Fitting an antibody Fv to a Sel1 repeat protein

The site on this Sel1 repeat family protein, from a Gammaproteobacteria bacterium, posed a mixed chemical problem. Its helices presented aromatic and aliphatic side chains among many carboxylates, so a binder had to cover greasy surface while accommodating charged and polar groups close by. All structures and binding effects described here came from computation, not experiment.

Target sequence: MKAAEQGDAEAQFHLGLIYDLGDGVPEDNATAMHWYQKAAEQGEVRAQVNLGSMYARGDGVLKDDMAAFNWYQKAAELGFAMAQYNVGVMYDFGRGVPENEVMAVHWYQKSAKQGDFFAQWNLAVKLYNGEGVAEDKVQAYAWIDIAAERSNNSEIIDVKEIIASTLTQAEIAAAENLSIELSKTSDRKAE

Starting Fv: VH: QVQLVQSGAEVKKPGASVKLSCKASGYTSLSYYAHWVRQAPGQSLEWLGWIDHKKGETQYSQKFQDRVTITRDTSARTSYMELSSLRSGDTAVYFCARSHDLPGNLTMNYWGKGTLVTVSS VL: DIQMTQSPDSLAVSLGERATINCKSSQSLYDEKYKKNLLAWYQQKPGQPPKVLIYWASTRASGVPDRFSASGSGTDFTLTISSLQAADVAVYYCHQSYSDRQTFGQGTKVEIK

Folding the sequences together gives this model.
Amino acid sequence: MKAAEQGDAEAQFHLGLIYDLGDGVPEDNATAMHWYQKAAEQGEVRAQVNLGSMYARGDGVLKDDMAAFNWYQKAAELGFAMAQYNVGVMYDFGRGVPENEVMAVHWYQKSAKQGDFFAQWNLAVKLYNGEGVAEDKVQAYAWIDIAAERSNNSEIIDVKEIIASTLTQAEIAAAENLSIELSKTSDRKAE
Amino acid sequence: QVQLVQSGAEVKKPGASVKLSCKASGYTSLSYYAHWVRQAPGQSLEWLGWIDHKKGETQYSQKFQDRVTITRDTSARTSYMELSSLRSGDTAVYFCARSHDLPGNLTMNYWGKGTLVTVSS
Amino acid sequence: DIQMTQSPDSLAVSLGERATINCKSSQSLYDEKYKKNLLAWYQQKPGQPPKVLIYWASTRASGVPDRFSASGSGTDFTLTISSLQAADVAVYYCHQSYSDRQTFGQGTKVEIK
Repeated sequence: MKAAEQGDAEAQFHLGLIYDLGDGVPEDNATAMHWYQKAAEQGEVRAQVNLGSMYARGDGVLKDDMAAFNWYQKAAELGFAMAQYNVGVMYDFGRGVPENEVMAVHWYQKSAKQGDFFAQWNLAVKLYNGEGVAEDKVQAYAWIDIAAERSNNSEIIDVKEIIASTLTQAEIAAAENLSIELSKTSDRKAE
Repeated sequence: QVQLVQSGAEVKKPGASVKLSCKASGYTSLSYYAHWVRQAPGQSLEWLGWIDHKKGETQYSQKFQDRVTITRDTSARTSYMELSSLRSGDTAVYFCARSHDLPGNLTMNYWGKGTLVTVSS
Repeated sequence: DIQMTQSPDSLAVSLGERATINCKSSQSLYDEKYKKNLLAWYQQKPGQPPKVLIYWASTRASGVPDRFSASGSGTDFTLTISSLQAADVAVYYCHQSYSDRQTFGQGTKVEIK
């Protein structure tokens, strides 16, 4: 608390998180938002994402999709994969910005290349359906295959099997090679 | 794992309406179809309708189309089913279920535990 | 609406024996765009929600044991349990999603003889 009151951005973020979760204090969304706001204004990217999420849900503040988009966008341009995913979602559903599936895919691609699990999953579905991007079931399989390696989530396994059922053996082999190639980028960033 | 958490049991009088909710919890897809299916005691499954969670488009069974309304709240990952003009024959367990947003496959892969609605005078 | 008719209505089979359930639709379920029959099979045990076993008429869902298999196309479909186990006592439903207005068969109850 003392470091946060003195302007330490990381301390401000952690204090916001304590009130957001109710960790040793009663949960207090308004207080959490206050401290996140201070940290976010100093460029603390986790606070920017959490503040954006509070606006998107209306936690401690009236729901405001435009404010949510603006905070997510700032963190996304700093390269934060979760923020890039959230910007993609906001374009996908037209929240705080006009709906635009092409922009959604653009931001999902950036996030997916950084290993963001949900971005990889959503990108695979977009490629399978040809929504915001030309239909490409081979690339769709490659992305869902990467997501499946990181999760025992049954929905991911189902999607992978469904996509595989639409491919020839040659196409599956090509997609598996592509999956390996795409994973090298994600693995390097995780190191 | 995705879990479909349904609202609690309801007791209603004939002529009333009921609105049930189904919330997806856990890490799950943003694009899917939410289905509603009911089963009266000792009877077969009856499909009531679906909603495309992203687009908000709906389709209803012919039998129920004049009395059922399915809606959703995309930010809460929740679907709702409202059945109006209740009668004793509407006493049933009401399930929510979901299918992937994959063209050509609307198989209901995940199911809620069901909500009992009892209609009695 | 597409009518879905199952036979038999109930079936008693000895443990380890083969169980066969038939489903007939009032029109073809074959989708030319996806080249699949949009027919699924569900299992429902007492007091539980249904669980998908088969989709696209013949594809086993994830985690479903190999003793469950299915075949058919167009209007005629079959679910087979190659060696019935006690855990397989349930009601089985076929379901079509070819039409936007989906329908279930009436169900087939499988019991141990």

Binder residues are marked HC (heavy chain) or LC (light chain), and unmarked residues belong to the target. Numbering is sequential along each chain and follows no antibody scheme. Each mutation was made on the current lead, initially the starting Fv, and compared with it.

The first trial was LC S62E, in CDR-L2, where the serine only grazed Glu161. The variant was predicted to bind about as well as the lead and was not kept. The glutamate rested against Ile157 but brought its charge near Glu161, so added contact and repulsion may have cancelled.

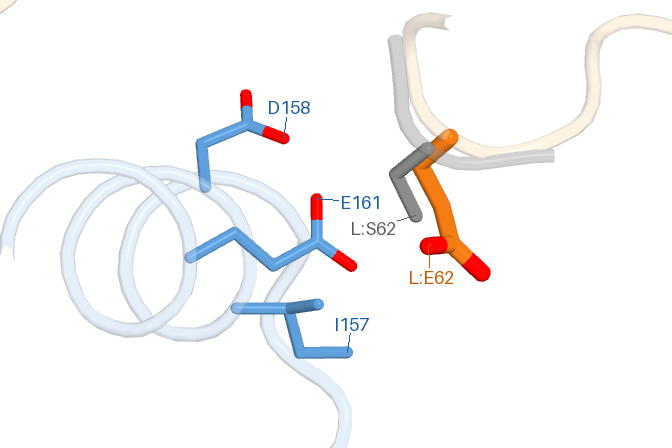
LC S62E with target Ile157, Asp158 and Glu161, showing the old side chain in gray, the new one in orange and target residues in blue. Only one of the repeated predictions is pictured each time, with dashes for its possible hydrogen bonds; a bond that most other predictions lack is treated as absent in the text.

HC Y110W replaced a CDR-H3 tyrosine that lay against Glu155 and hydrogen-bonded to Ser154, Asp158 and the Glu155 backbone. The variant showed unchanged predicted binding. Tryptophan kept the Ser154 bond and covered Glu155 and Asp158, but the other bonds went, as did one from HC His100 to Asp158. Extra surface perhaps made up for them. The tyrosine stayed.

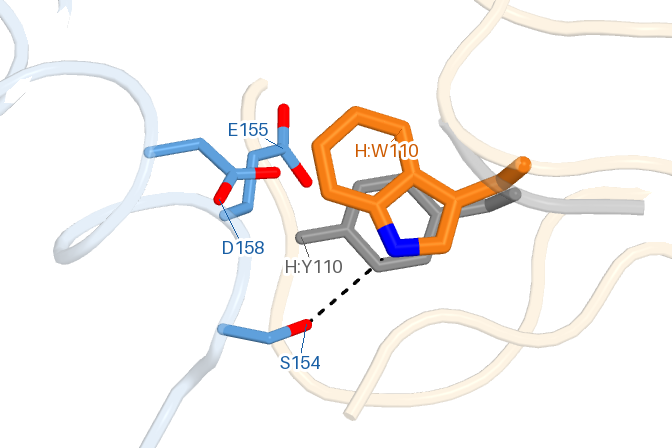
HC Y110W with target Ser154, Glu155 and Asp158.

Next door, HC N109H changed an asparagine in faint contact with Asp158. Its modelled binding was judged equivalent, and it was set aside. Histidine merely brushed Asp158 and Ile162. Nearby, HC His100 traded Asp158 for Ile162, HC Tyr110 lost its Ser154 bond and LC Lys36 gained one to the Ser165 backbone, apparently an even exchange.

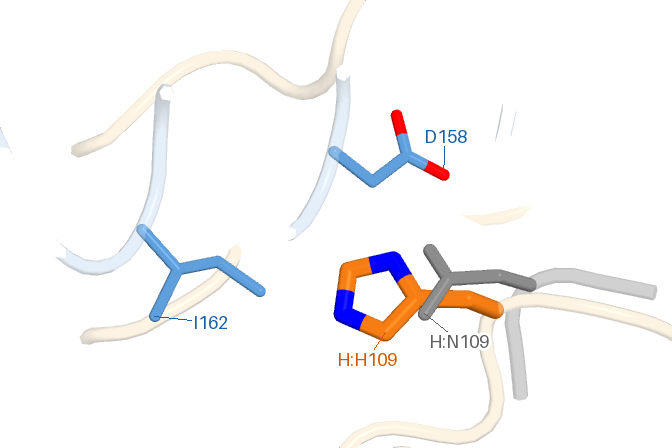
HC N109H with target Asp158 and Ile162.

LC W56L removed a CDR-L2 indole that sat against Ile162 and Ser165. The mutation moved predicted binding essentially nowhere. Leucine made only slight contact with Ser165, suggesting that the ring's packing contributed little. The lead retained tryptophan.

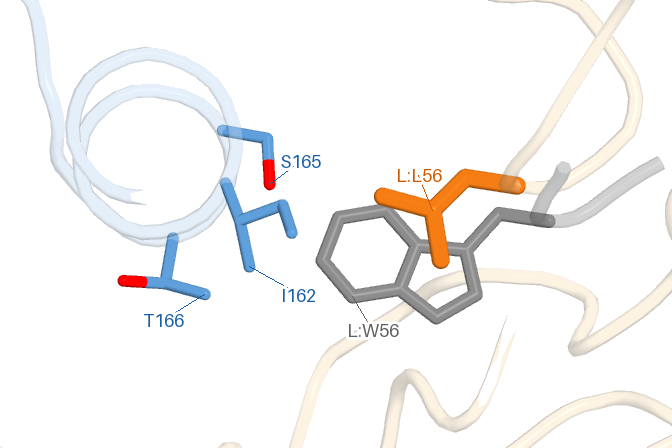
LC W56L with target Ile162, Ser165 and Thr166.

LC S62G returned to the serine at the edge of Glu161. The variant was expected to be on par with the lead and was dropped. Glycine had no lasting target contact, so the serine's light touch seemed dispensable. A distant hydrogen bond from HC Ser75 to Lys63 appeared without evident benefit.

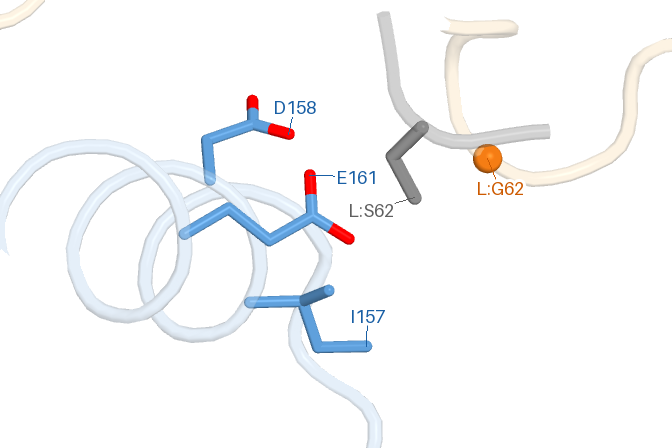
LC S62G with target Ile157, Asp158 and Glu161.

HC N105Y altered a CDR-H3 asparagine that leaned on Ile162. Predicted binding improved, and the variant became the current lead. Tyrosine met the same residue, so no new partner explained the gain. An aromatic ring probably covered the isoleucine's hydrocarbon better than a small amide, which is costly to strip of water.

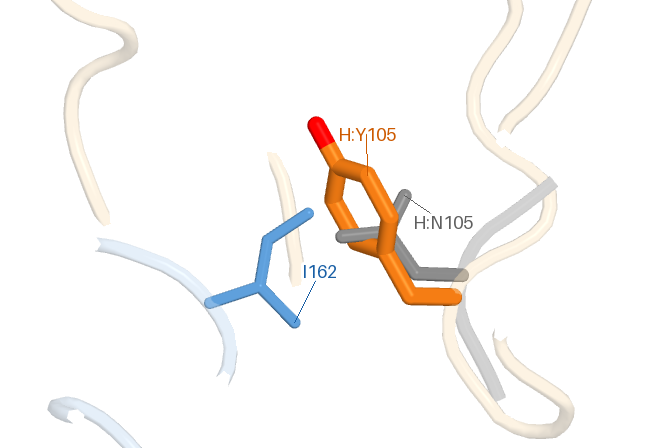
HC N105Y with target Ile162.

HC Y105F then took the hydroxyl off that ring at Ile162. In the model, the variant bound about as well as the lead. Phenylalanine preserved the contact, supporting the idea that the ring mattered more than the hydroxyl. Tyrosine was carried forward.

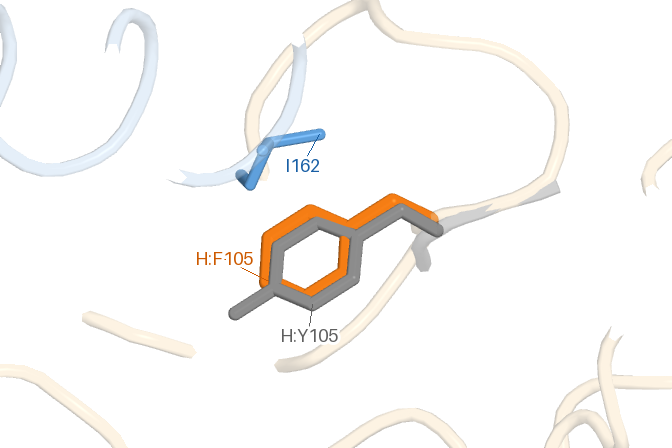
HC Y105F with target Ile162.

LC Y55N replaced a framework tyrosine that just reached Ser165. The variant showed no real change in computed binding and was not adopted. Asparagine fell out of steady contact with the target, at a position that seemed to supply little in this lead.

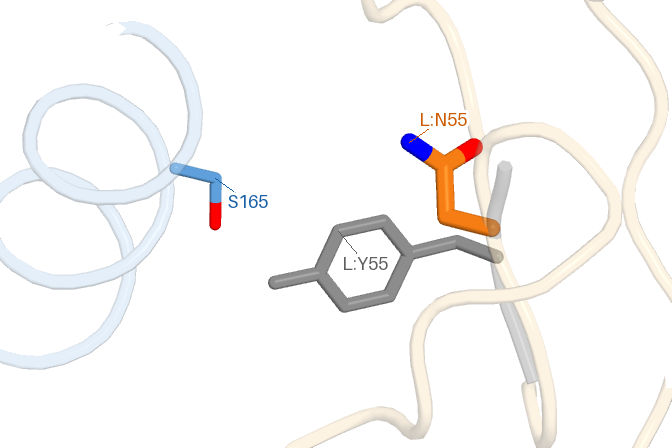
LC Y55N with target Ser165.

HC D101N changed a CDR-H3 aspartate whose backbone hydrogen-bonded to Asn129 and whose carboxylate lay near Glu131. Its predicted binding was judged better, making it the current lead, with HC D101N/N105Y. Asparagine kept the backbone bond and shed the charge. Since the two side chains are nearly the same shape, relief of repulsion from Glu131 was the likeliest cause.

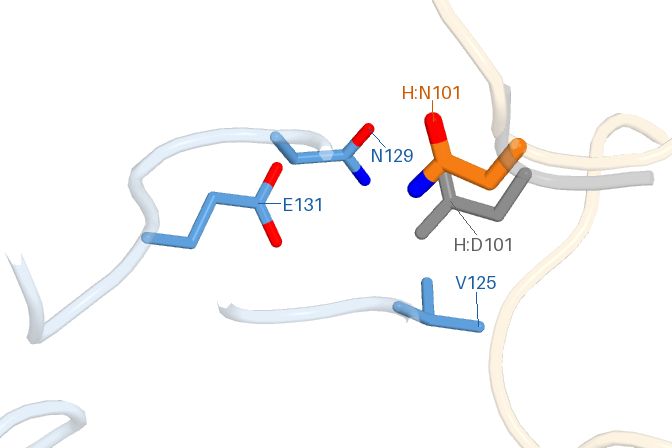
HC D101N with target Val125, Asn129 and Glu131.

LC Y34N involved a CDR-L1 tyrosine with no stable target contact. It left computed binding basically where it was and was discarded. Asparagine did not engage the target either, so there was probably little to gain or lose.

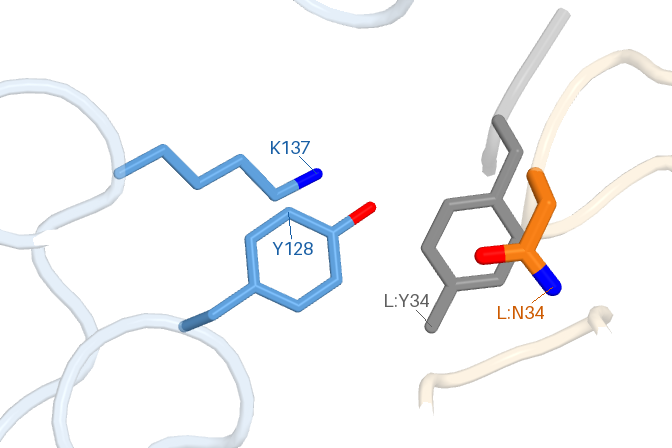
LC Y34N with target Tyr128 and Lys137.

HC L30I reshaped a CDR-H1 leucine nestled against Val89 and Phe93. The variant was predicted to match the lead, which kept leucine. Isoleucine held both contacts and reached Asn122, while HC Thr74 lost a hydrogen bond to Arg95 and HC Ser75 gained one to Lys63. Either isomer seemed to suit this hydrophobic patch.

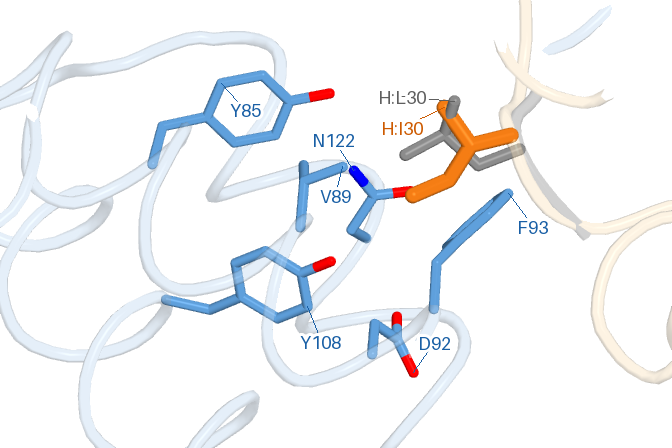
HC L30I with target Tyr85, Val89, Asp92, Phe93, Tyr108 and Asn122.

HC P103K replaced a CDR-H3 proline resting on Tyr128 and Asn129. Predicted binding improved greatly, and HC D101N/P103K/N105Y became the current lead. The lysine's backbone hydrogen-bonded to Tyr128 and Asn129, and the residue also bonded to the Asn129 backbone while still packing there. HC Leu102 gained contact with Val125, and LC Tyr55 with Ile162. Proline has no backbone NH and restricts the chain, so replacing it plausibly let the loop settle and form these bonds. Positive charge near Glu131 may have helped, although no salt bridge from this lysine appeared.

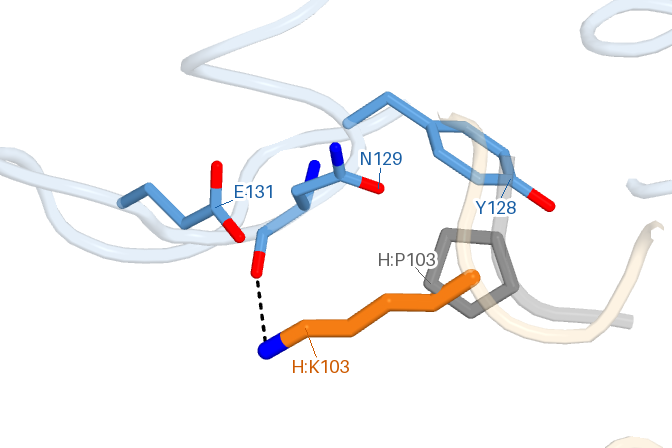
HC P103K with target Tyr128, Asn129 and Glu131.

HC T28S trimmed a CDR-H1 threonine that hydrogen-bonded to Glu155. The variant was computed to bind about equally well and was not taken up. Serine lost the bond and only skimmed Trp121 and Glu155. The loss may have been cheap because Glu155 had other partners, including HC Arg98.

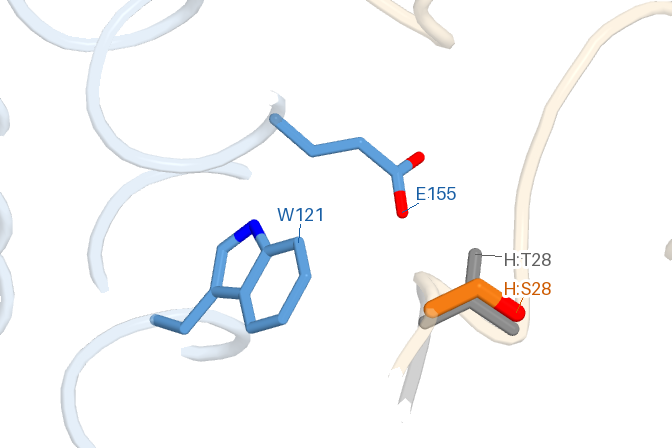
HC T28S with target Trp121 and Glu155.

LC L38M changed a CDR-L1 leucine that had no persistent contact with the target. The variant showed similar predicted binding, and leucine stayed. Methionine likewise found no partner, consistent with a position outside the interface.

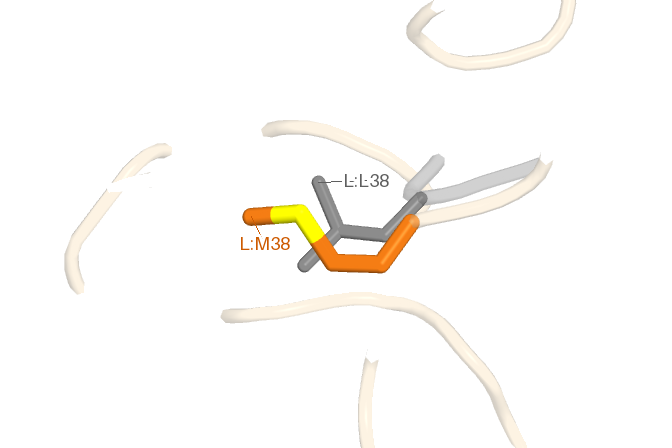
LC L38M, with no target residue close enough to be drawn.

LC S62A revisited the CDR-L2 serine, which now lightly touched Ile157, Asp158 and Glu161. Modelled binding was judged equivalent, so the lead stood. Alanine still grazed Asp158 and Glu161. With glutamate and glycine also tolerated earlier, this rim position appeared to have little preference.

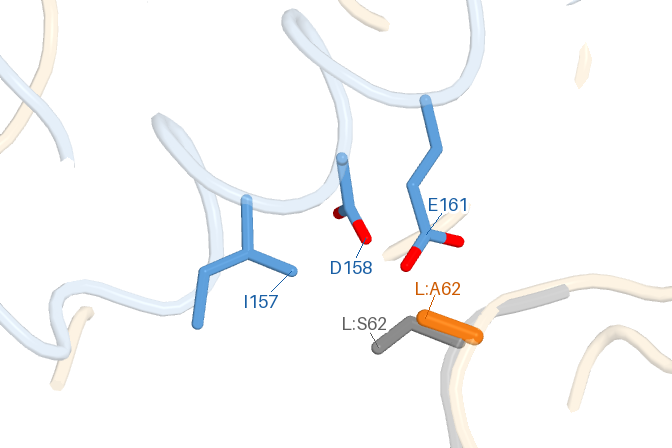
LC S62A with target Ile157, Asp158 and Glu161.

HC S29N enlarged a CDR-H1 serine lying against Trp121. It pushed predicted binding neither up nor down and was not kept. Asparagine retained that contact and hydrogen-bonded to Asn122, but HC Leu30 came away from Val89, which may have offset the new bond.

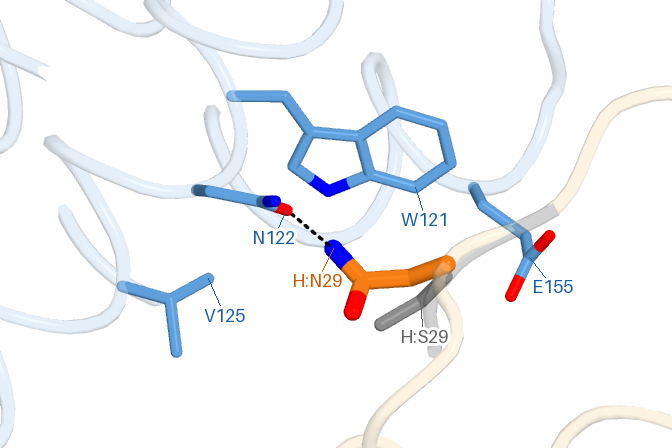
HC S29N with target Trp121, Asn122, Val125 and Glu155.

HC K54R exchanged a CDR-H2 lysine that packed against Asp92 and Phe93 and formed salt bridges with Asp92, Glu99 and Glu101, close to the like-charged Lys126. The variant was expected to be level with the lead, and lysine remained. Arginine kept all of this and added a bond to the Asp92 backbone and packing on Glu101, while HC Lys103 came against Glu131. The acidic cluster was presumably satisfied by either cation.

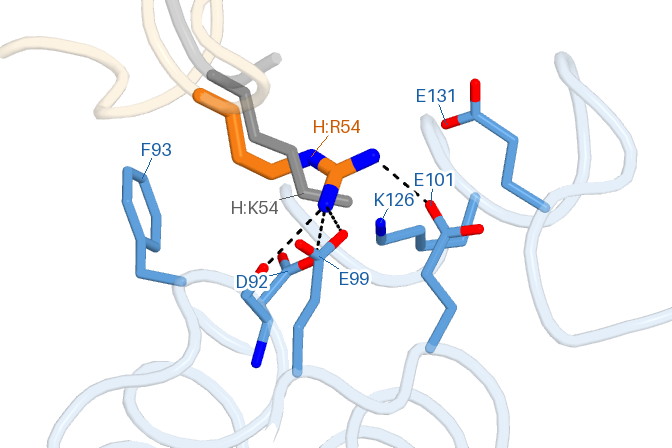
HC K54R with target Asp92, Phe93, Glu99, Glu101, Lys126 and Glu131.

The best design overall was HC D101N/P103K/N105Y, with all its mutations in CDR-H3 and the LC unchanged. It was predicted to bind far better than the starting Fv, and its interface was modelled with confidence.

Final Fv: VH: QVQLVQSGAEVKKPGASVKLSCKASGYTSLSYYAHWVRQAPGQSLEWLGWIDHKKGETQYSQKFQDRVTITRDTSARTSYMELSSLRSGDTAVYFCARSHNLKGYLTMNYWGKGTLVTVSS VL: DIQMTQSPDSLAVSLGERATINCKSSQSLYDEKYKKNLLAWYQQKPGQPPKVLIYWASTRASGVPDRFSASGSGTDFTLTISSLQAADVAVYYCHQSYSDRQTFGQGTKVEIK

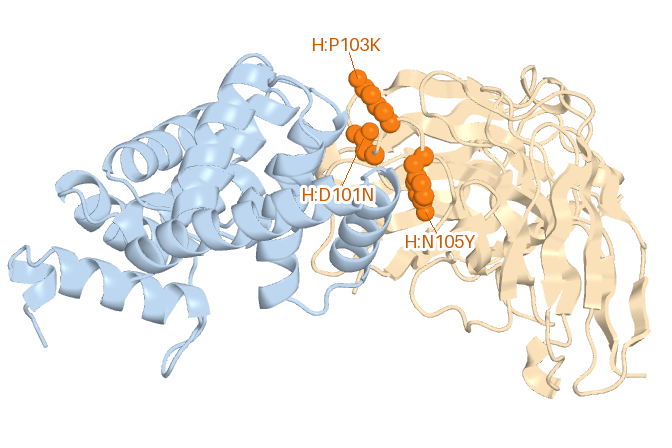
The final complex, with the target in pale blue, the binder in pale orange and the side chains that differ from the start as orange spheres.

The predictions favored a CDR-H3 fitted to the surface from Tyr128 and Asn129 across to Ile162. That meant a neutral amide at HC 101, a residue at HC 103 able to hydrogen-bond through its backbone (only lysine was tried), and an aromatic ring, tyrosine or phenylalanine, at HC 105. Between them, HC Leu102, which was never varied, covered Val125, Tyr128, Val159 and Ile162.

The rest of the modelled interface paired an aliphatic side chain at HC 30 with Val89 and Phe93, and a cation at HC 54 with Asp92, Glu99 and Glu101. Around Glu155 and Asp158 sat HC Arg98 and HC His100, both untested, and a large aromatic at HC 110. The predictions argued for avoiding a carboxylate beside Glu131, proline at HC 103 and a small amide against Ile162 at HC 105. The LC substitutions tried offered no predicted gain, and neither did new hydrogen bonds that came at the expense of existing contacts.